Changing a nanobody against a Sphingomonadales cupin protein

The target is a cupin domain-containing protein from Sphingomonadales: MTIVCFGSLDPAGVDAGPASDRIVSGDPRATLWVYHESEDGRFSAGVWQCTPGRWRIACEEQEYCHILSGSGAVISSDGRRFSITAGDQFVVPSGFVGEWEVVETMKKNWVVMLP

The starting nanobody, numbered sequentially rather than by an antibody scheme, is: DVQLVESGGGLVQPGGSLRLSCAASGRTISDDVAGWFRQAPGKEREFVVAINSKGYTRDAVSLEGRFTISRDNAKNTVYLQINSLRPEDTAVYYCASWTGVKFLGSGNDIGVDYWGQGTLVTVSS

Predicted structure:
């Protein structure tokens, strides 16, 4: 058994929305690269990139995010704005409702745990 | 040409049960994740349940385990069993399939590769 090194892999990128009916503004288009997935599909890790725009999110998963480049914000349903930029690390907890905004094309490492 | 065709919707009374079917054609879906979503009038589409290629299932926590997915790979078909039906379960139910891992049931329900046209379930009041 060995560790999964992202640099040793070349997964195909997958069109990652967001879905058009969730878009608030802009024309955000995301690409997802999945580097690891547990057998039951509940734990996964990879890379994501998205062009500028703003869309609604309602998260059932827990997601760790490490922003590699770009800028934007996560906005909670009560209107609180959490600015995010390269170097920031945070968790979007399960049950979060709000919006994701990308101002400059954003790239992140992510880890997801599904309930 | 890939198609997912749902059937089994209809009018049911509260407390009843219903089984929906989703027949796939144009693609063998046994290696896919298959799932069910629903959209109630005036609401956004929401995740209900999914089953991966290895038989592991996941359901939306808010649905209290009343929704069970299964698959019959020989028939290229996925099922949704809905028990203890409530008026709040009235919705159009959509079959979906995708490959690999996707963010499910959230604003990042991206990468669903194939959607059905939906089947209406109405639970009388």
């Amino acid at each position: 058994m060995t560790i999964v090194c992202f640099g040793s892999l070349d997964p195909a990128g997958v069109d990652a929305g967001p879905a058009s009916d969730r878009i608030v503004s802009g024309d955000p288009r995301a690409t997802l690269w999945v580097y690891h997935e547990s057998e039951d599909g509940r734990f996964s890790a990879g890379v994501w990139q998205c062009t500028p725009g703003r869309w609604r999110i309602a998260c059932e998963e827990q997601e760790y995010c490490h922003i590699l480049s770009g800028s934007g914000a996560v906005i909670s349903s009560d209107g609180r704005r959490f600015s995010i930029t390269a170097g920031d690390q945070f968790v979007v907890p399960s049950g979060f409702v709000g919006e994701w905004e990308v101002v400059e094309t954003m790239k992140k490492n992510w880890v997801v745990m599904l309930p | 040409d890939v198609q997912l065709v749902e059937s089994g919707g209809g009018l049911v009374q509260p407390g009843g049960s219903l089984r929906l079917s989703c027949a796939a054609s144009g693609r063998t879906i046994s290696d896919d994740v298959a799932g069910w979503f629903r959209q109630a009038p005036g609401k956004e589409r929401e995740f209900v349940v999914a089953i991966n290629s290895k038989g592991y299932t996941r359901d939306a926590v808010s649905l209290e385990g009343r929704f069970t997915i299964s698959r019959d790979n020989a028939k290229n078909t996925v099922y949704l069993q809905i028990n203890s039906l409530r008026p709040e379960d009235t919705a159009v139910y959509y079959c979906a399939s995708w490959t690999g891992v996707k963010f499910l049931g959230s604003g990042n329900d991206i990468g669903v590769d194939y959607w059905g046209q939906g089947t209406l379930v109405t639970v009388s009041s």

Every structure, gain, loss and tie described here is a computational estimate, not a measurement.

1. Problem: What does Leu104Phe + Gly107Tyr do in the binder's CDR3 loop? Solution: The design ranks about level with the starting nanobody, which stays as the reference, the best design so far. Neither can be placed reliably on the target, so there are no trustworthy contacts by which to judge the added aromatic rings.

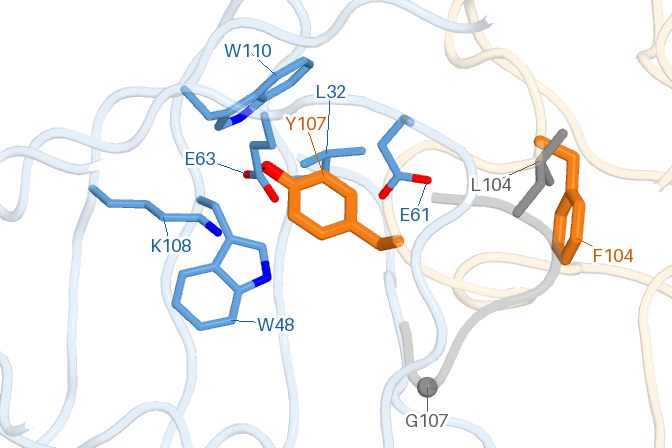
Leu104Phe + Gly107Tyr near target Trp48, Glu61 and Glu63, with the old binder laid onto the new pose, old side chains gray, new ones orange and target residues blue. Throughout, dashed lines are the polar contacts of just the one model drawn; the text counts only contacts that most of the models share.

2. Problem: How does the binder respond to Asn52Arg + Phe103Val? Solution: It ranks lower than the reference. CDR2 gains a long, positive side chain while CDR3 trades a ring for a small branched group. The binding geometry is uncertain before and after, leaving the drop unexplained.

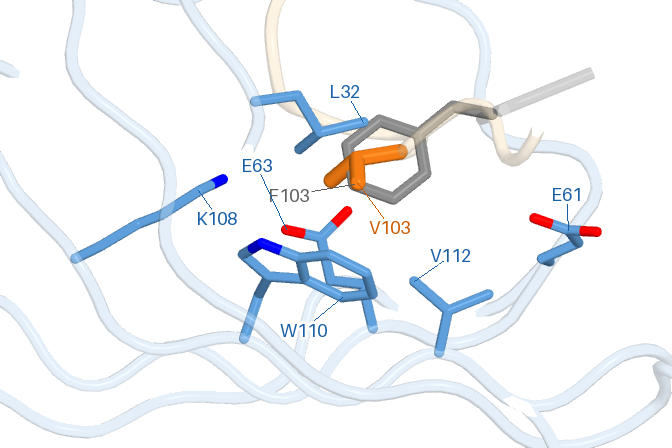
Phe103Val, shown with target Leu32, Glu61, Glu63 and Trp110.

3. Problem: What follows from Thr57Asp + Gly100Asp + Ser106Gly? Solution: The combination is computed to be unfavorable. It adds negative charge to both CDR2 and CDR3 and removes a hydroxyl at binder position 106. Without a dependable pose, the loss cannot be traced to any particular contact or change.

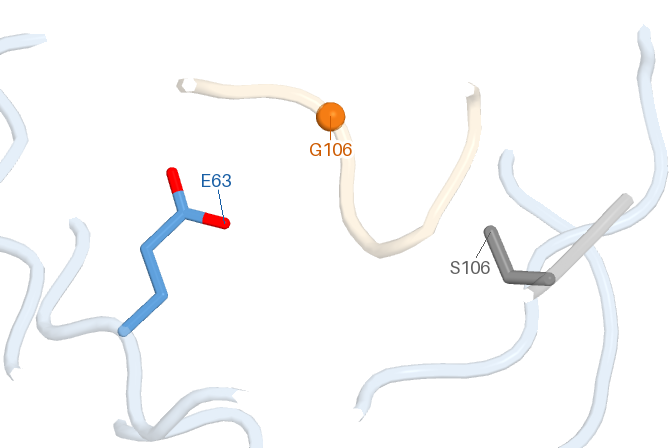
Ser106Gly and target Glu63, with the old binder laid onto the new pose.

4. Problem: What happens with Leu104Asp alone? Solution: The nanobody is predicted to bind more weakly. Neither version has a well-defined pose, so contacts offer no explanation, although the result suggests that a short, charged side chain suits this CDR3 position less well than leucine.

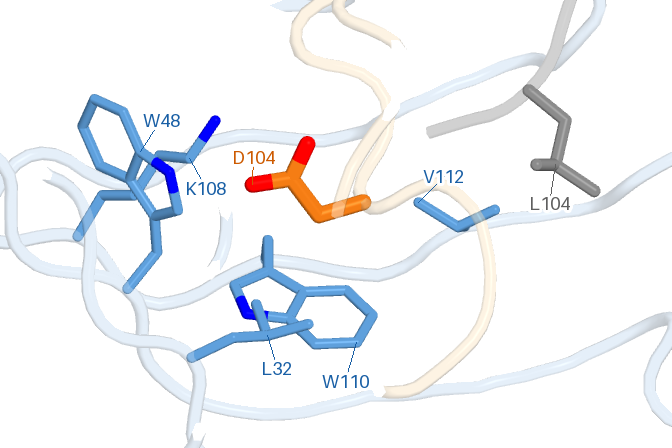
Leu104Asp among target Leu32, Trp48, Lys108 and Trp110, with the old binder superimposed on the new pose.

5. Problem: How does Arg58Phe + Leu104Tyr + Ser106Met compare with the start? Solution: It ranks far higher and becomes the reference, now with a credible pose. In CDR2, Phe58 rests against target Gly41, Arg42 and Leu114. In CDR3, Tyr104 lies against target Leu32 and Glu63 and hydrogen-bonds to Glu63 and Lys108, while binder Met106 only grazes target Glu61. Tyrosine plausibly suits a site that mixes greasy and charged groups, but the gain belongs to the three changes together.

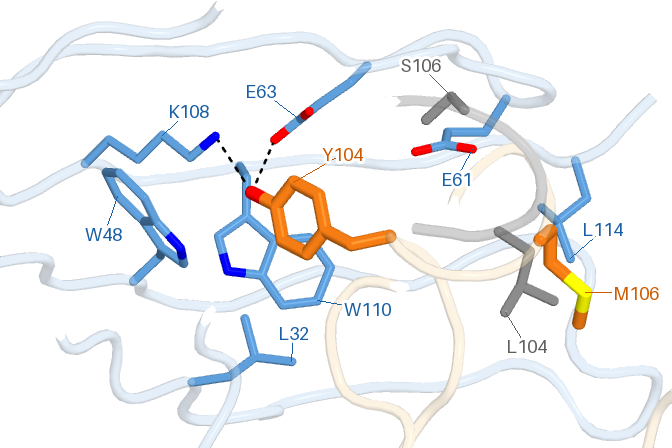
Leu104Tyr + Ser106Met near target Leu32, Glu61, Glu63 and Lys108, with the old binder laid onto the new pose.

6. Problem: What is the effect of Phe58Arg + Tyr104Ile + Met106Ser, which restores two starting residues? Solution: Predicted binding is weaker. Binder Arg58 keeps only target Leu114 from the patch that phenylalanine covers. Binder Ile104 has no hydroxyl to maintain tyrosine's hydrogen bonds and merely brushes target Glu61. The binder's Ser106 does reach target Trp55 and Ile57, but this apparently cannot offset the losses, which include a salt bridge from framework Arg45 to target Asp21.

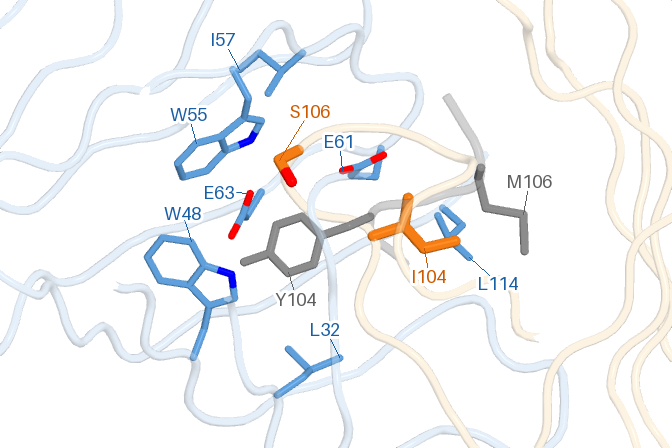
Tyr104Ile + Met106Ser, shown with target Leu32, Trp55, Ile57, Glu61 and Glu63.

7. Problem: Where does Phe103Glu + Asp109Pro + Gly111Ala, all in CDR3, place the design? Solution: It ranks far lower. Binder Pro109 still touches target Arg22 but cannot form aspartate's salt bridge to it. Binder Glu103, like phenylalanine, skims target Glu61, and binder Ala111 loses glycine's faint contact with target residues 15 to 17. The pose shifts, and framework Arg45 parts from target Asp21. Lost charge pairing may contribute, though no change is isolated.

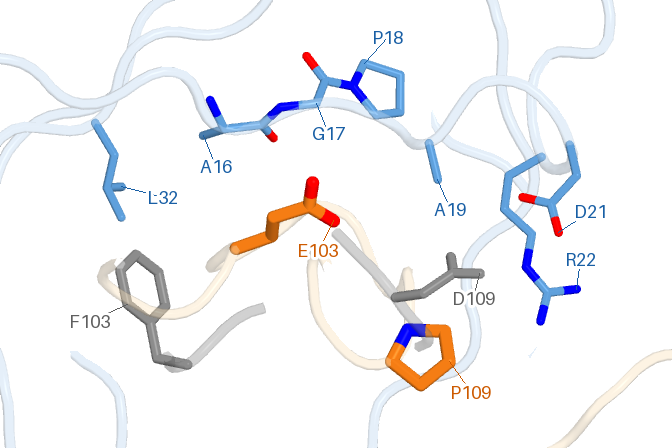
Phe103Glu + Asp109Pro, shown with target Ala19, Asp21, Arg22 and Leu32.

8. Problem: What does Tyr56Asn + Phe58Asn + Gly107Lys do? Solution: It is computed to be strongly unfavorable, and the pose becomes unreliable. In the reference, binder Tyr56 leans on target Asp40, binder Phe58 covers target Gly41, Arg42 and Leu114, and binder Gly107 lightly touches target residues 58 to 61. Small polar amides probably replace the CDR2 rings poorly, and lysine may lack room despite the nearby target glutamates.

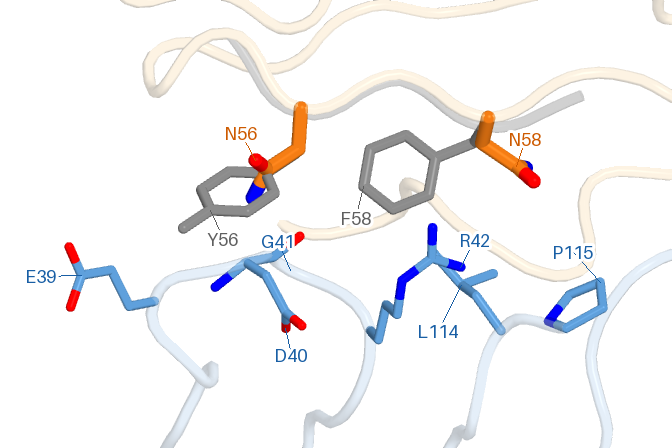
Tyr56Asn + Phe58Asn near target Asp40, Arg42 and Leu114, with the variant laid onto the earlier design's pose.

9. Problem: How does Tyr104Thr + Asp109Gly fare? Solution: This design ranks lower, and its pose moves. Binder Thr104 retains a hydroxyl but seems too short to reach target Glu63 and Lys108, making only glancing contact with Leu32 and Glu61. Binder Gly109 gives up the salt bridge to target Arg22 for scattered light contacts. Either loss could account for the result.

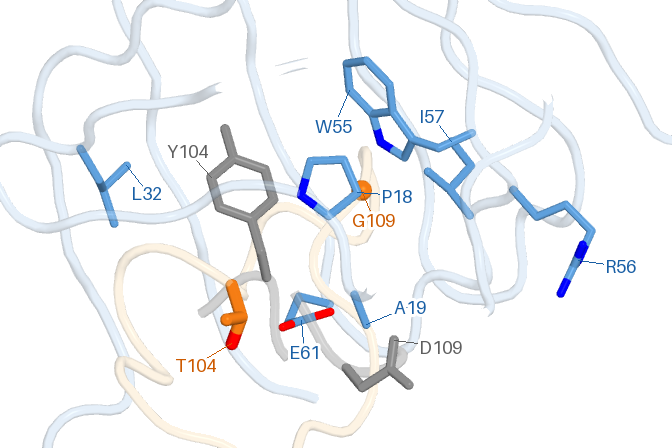
Tyr104Thr + Asp109Gly, shown with target Pro18, Leu32, Trp55 and Glu61.

10. Problem: What comes of the single CDR3 change Gly111Arg? Solution: The nanobody is predicted to bind much more weakly. Binder Gly111 sits just within reach of target Asp15, Ala16 and Gly17, whereas the arginine version has no dependable placement. Although arginine could in principle pair with the aspartate, the loop may need glycine's small size or backbone freedom.

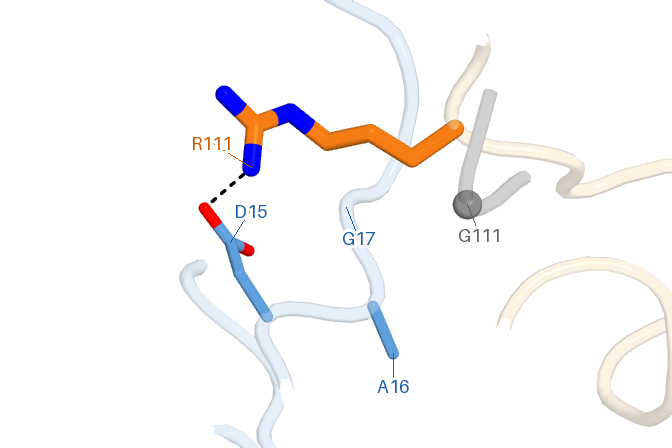
Gly111Arg beside target Asp15, Ala16 and Gly17.

11. Problem: What difference does Phe103Leu make? Solution: The design is predicted to bind more tightly and becomes the reference. Where binder Phe103 hardly meets target Glu61, leucine nestles against target Glu37, Gly41, Ser44 and Leu114. The backbone of binder Asn108 also gains a hydrogen bond to target Arg22. A smaller, still hydrophobic side chain appears to fit a surface that the rigid ring misses.

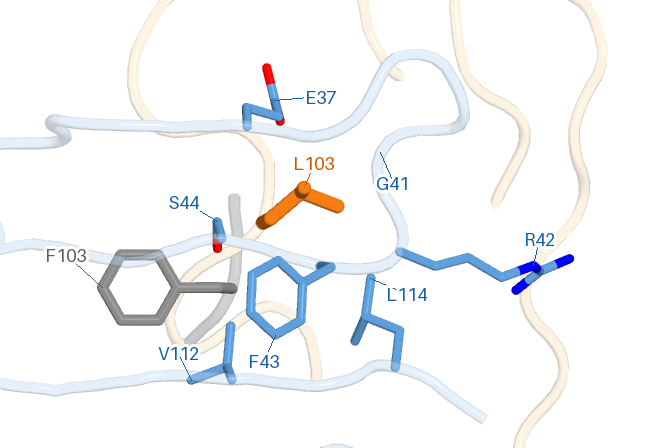
Phe103Leu, shown with target Glu37, Gly41, Ser44 and Leu114.

12. Problem: How does CDR2 respond to Tyr56Glu + Phe58Trp? Solution: The pair is computed to be highly unfavorable, and no convincing pose remains. Replacing binder Tyr56 puts an acid where a ring meets target Asp40, which may cause repulsion. Tryptophan may also be too large for phenylalanine's place against target Gly41, Arg42 and Leu114. This design cannot separate those possibilities.

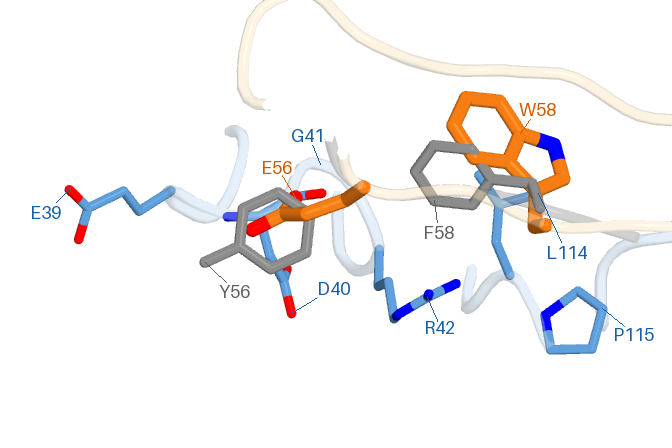
Tyr56Glu + Phe58Trp near target Asp40, Gly41, Arg42 and Leu114, with the variant superimposed on the earlier design's pose.

13. Problem: What results from Tyr104Leu + Asp109Glu? Solution: The design ranks far lower. In the reference, binder Tyr104 is surrounded by target Leu32, Trp48, Trp110 and Val112 and hydrogen-bonds to Glu63 and Lys108. Leucine loses all of this, only brushing target Glu61 in a shifted pose. Binder Glu109 preserves the salt bridge to target Arg22 but approaches the similarly charged Asp21. The vacated tyrosine site looks the likelier cause, though repulsion may add to it.

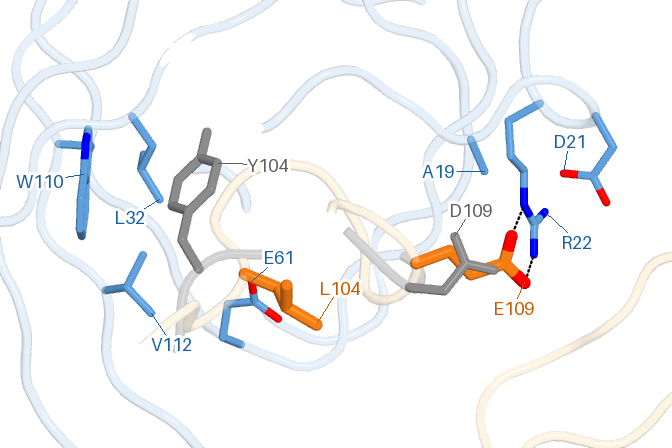
Tyr104Leu + Asp109Glu, shown with target Asp21, Arg22, Leu32 and Trp110.

14. Problem: What does Ile110Phe do in CDR3? Solution: Much weaker binding is predicted. Binder Ile110 contacts target Ala16, and the ring extends this to Gly17, but the nanobody shifts. Binder Tyr56 moves from target Asp40 to Arg42, binder Thr57 loses its backbone hydrogen bond to that arginine, and binder Phe58 leaves target Gly41. In this loop, accommodating the ring seems to come at CDR2's expense.

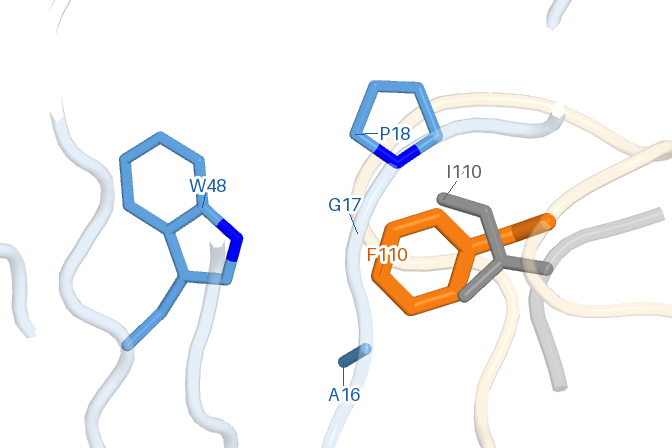
Ile110Phe beside target Ala16, Gly17, Pro18 and Trp48.

15. Problem: How does Tyr56His + Met106Tyr compare with the reference? Solution: It is computed to be very unfavorable. Binder His56 leaves target Asp40 to lie against Arg42 and hydrogen-bond to the Pro115 backbone. Binder Tyr106 presses on target Leu114, which methionine only grazes. Meanwhile the pose shifts, separating binder Thr57 from target Arg42 and binder Phe58 from target Gly41. That displacement may outweigh the new contacts.

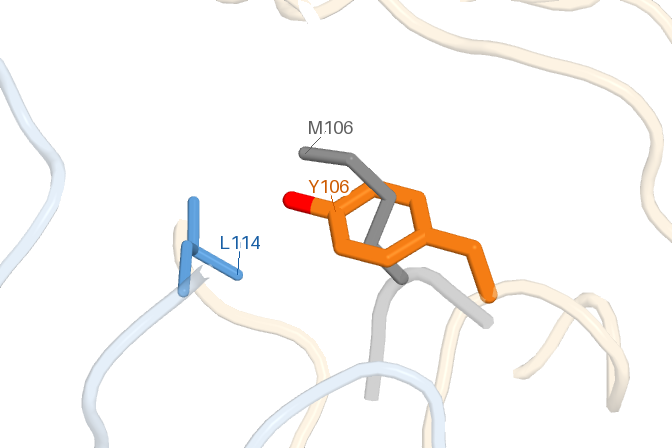
Met106Tyr, shown with target Leu114.

16. Problem: What happens with Asn108Leu + Ile110Phe? Solution: The design ranks higher, and both changes are kept. Binder Leu108 gives up asparagine's hydrogen bonds with target Arg22 and Ala58 and settles against Glu61. In the shifted pose, binder Phe110 reaches beyond target Ala16 to Gly17, Pro18, Ala30, Trp48 and Trp55, with a backbone-to-backbone hydrogen bond to Gly17. Binder Lys102 also engages target Val14 and Asp15. Since Ile110Phe alone ranks far lower, its value depends on position 108, perhaps because releasing asparagine's bonds lets the loop seat the ring. Asn108Leu is not tested alone.

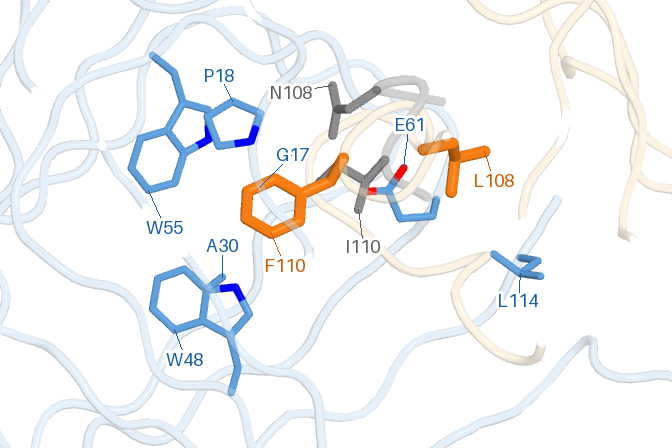
Asn108Leu + Ile110Phe, shown with target Gly17, Pro18, Trp48, Trp55 and Glu61.

The best design overall is design 16, which carries Arg58Phe + Phe103Leu + Leu104Tyr + Ser106Met + Asn108Leu + Ile110Phe. It ranks far higher than the start and has a confidently predicted interface. Its sequence is: DVQLVESGGGLVQPGGSLRLSCAASGRTISDDVAGWFRQAPGKEREFVVAINSKGYTFDAVSLEGRFTISRDNAKNTVYLQINSLRPEDTAVYYCASWTGVKLYGMGLDFGVDYWGQGTLVTVSS

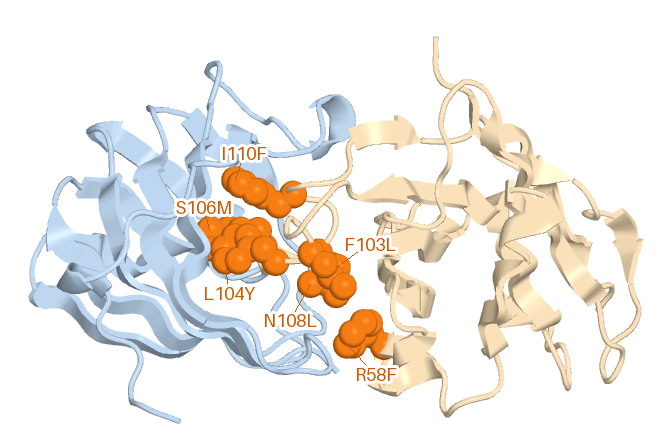
The whole final complex, with the target pale blue, the binder pale orange and side chains that differ from the start as orange spheres.

What does this target want from a binder? The predictions favor a CDR3 that covers the hydrophobic surface around target Trp48. Binder position 104 is best served by tyrosine, whose ring fits there while its hydroxyl can reach target Glu63 and Lys108. Leucine is preferred to phenylalanine at binder position 103, and phenylalanine at 110 is favored when paired with leucine at 108. In the final model, the binder's flexible Met106 lies against target Trp48, Trp55, Ile57 and Trp100.

Around that core, the favored designs keep CDR2 aromatic, with Tyr56 against target Asp40 and the binder's Phe58 against target Gly41, Arg42 and Leu114. Charges are paired as well: in the final model, binder Asp109 meets target Arg22, framework Glu44 meets target Arg22 and Arg56, framework Arg45 meets target Asp21, and binder Lys54 meets target Glu39.

The predictions argue against aspartate at binder position 104, arginine in place of Gly111, and Phe110 while Asn108 remains. Designs that replace the binder's Tyr56, Phe58, Tyr104 or Asp109 also rank lower, although that evidence comes from combined changes. New local contacts are not enough by themselves, as several disfavored designs gain them while disturbing the modelled fit of CDR2.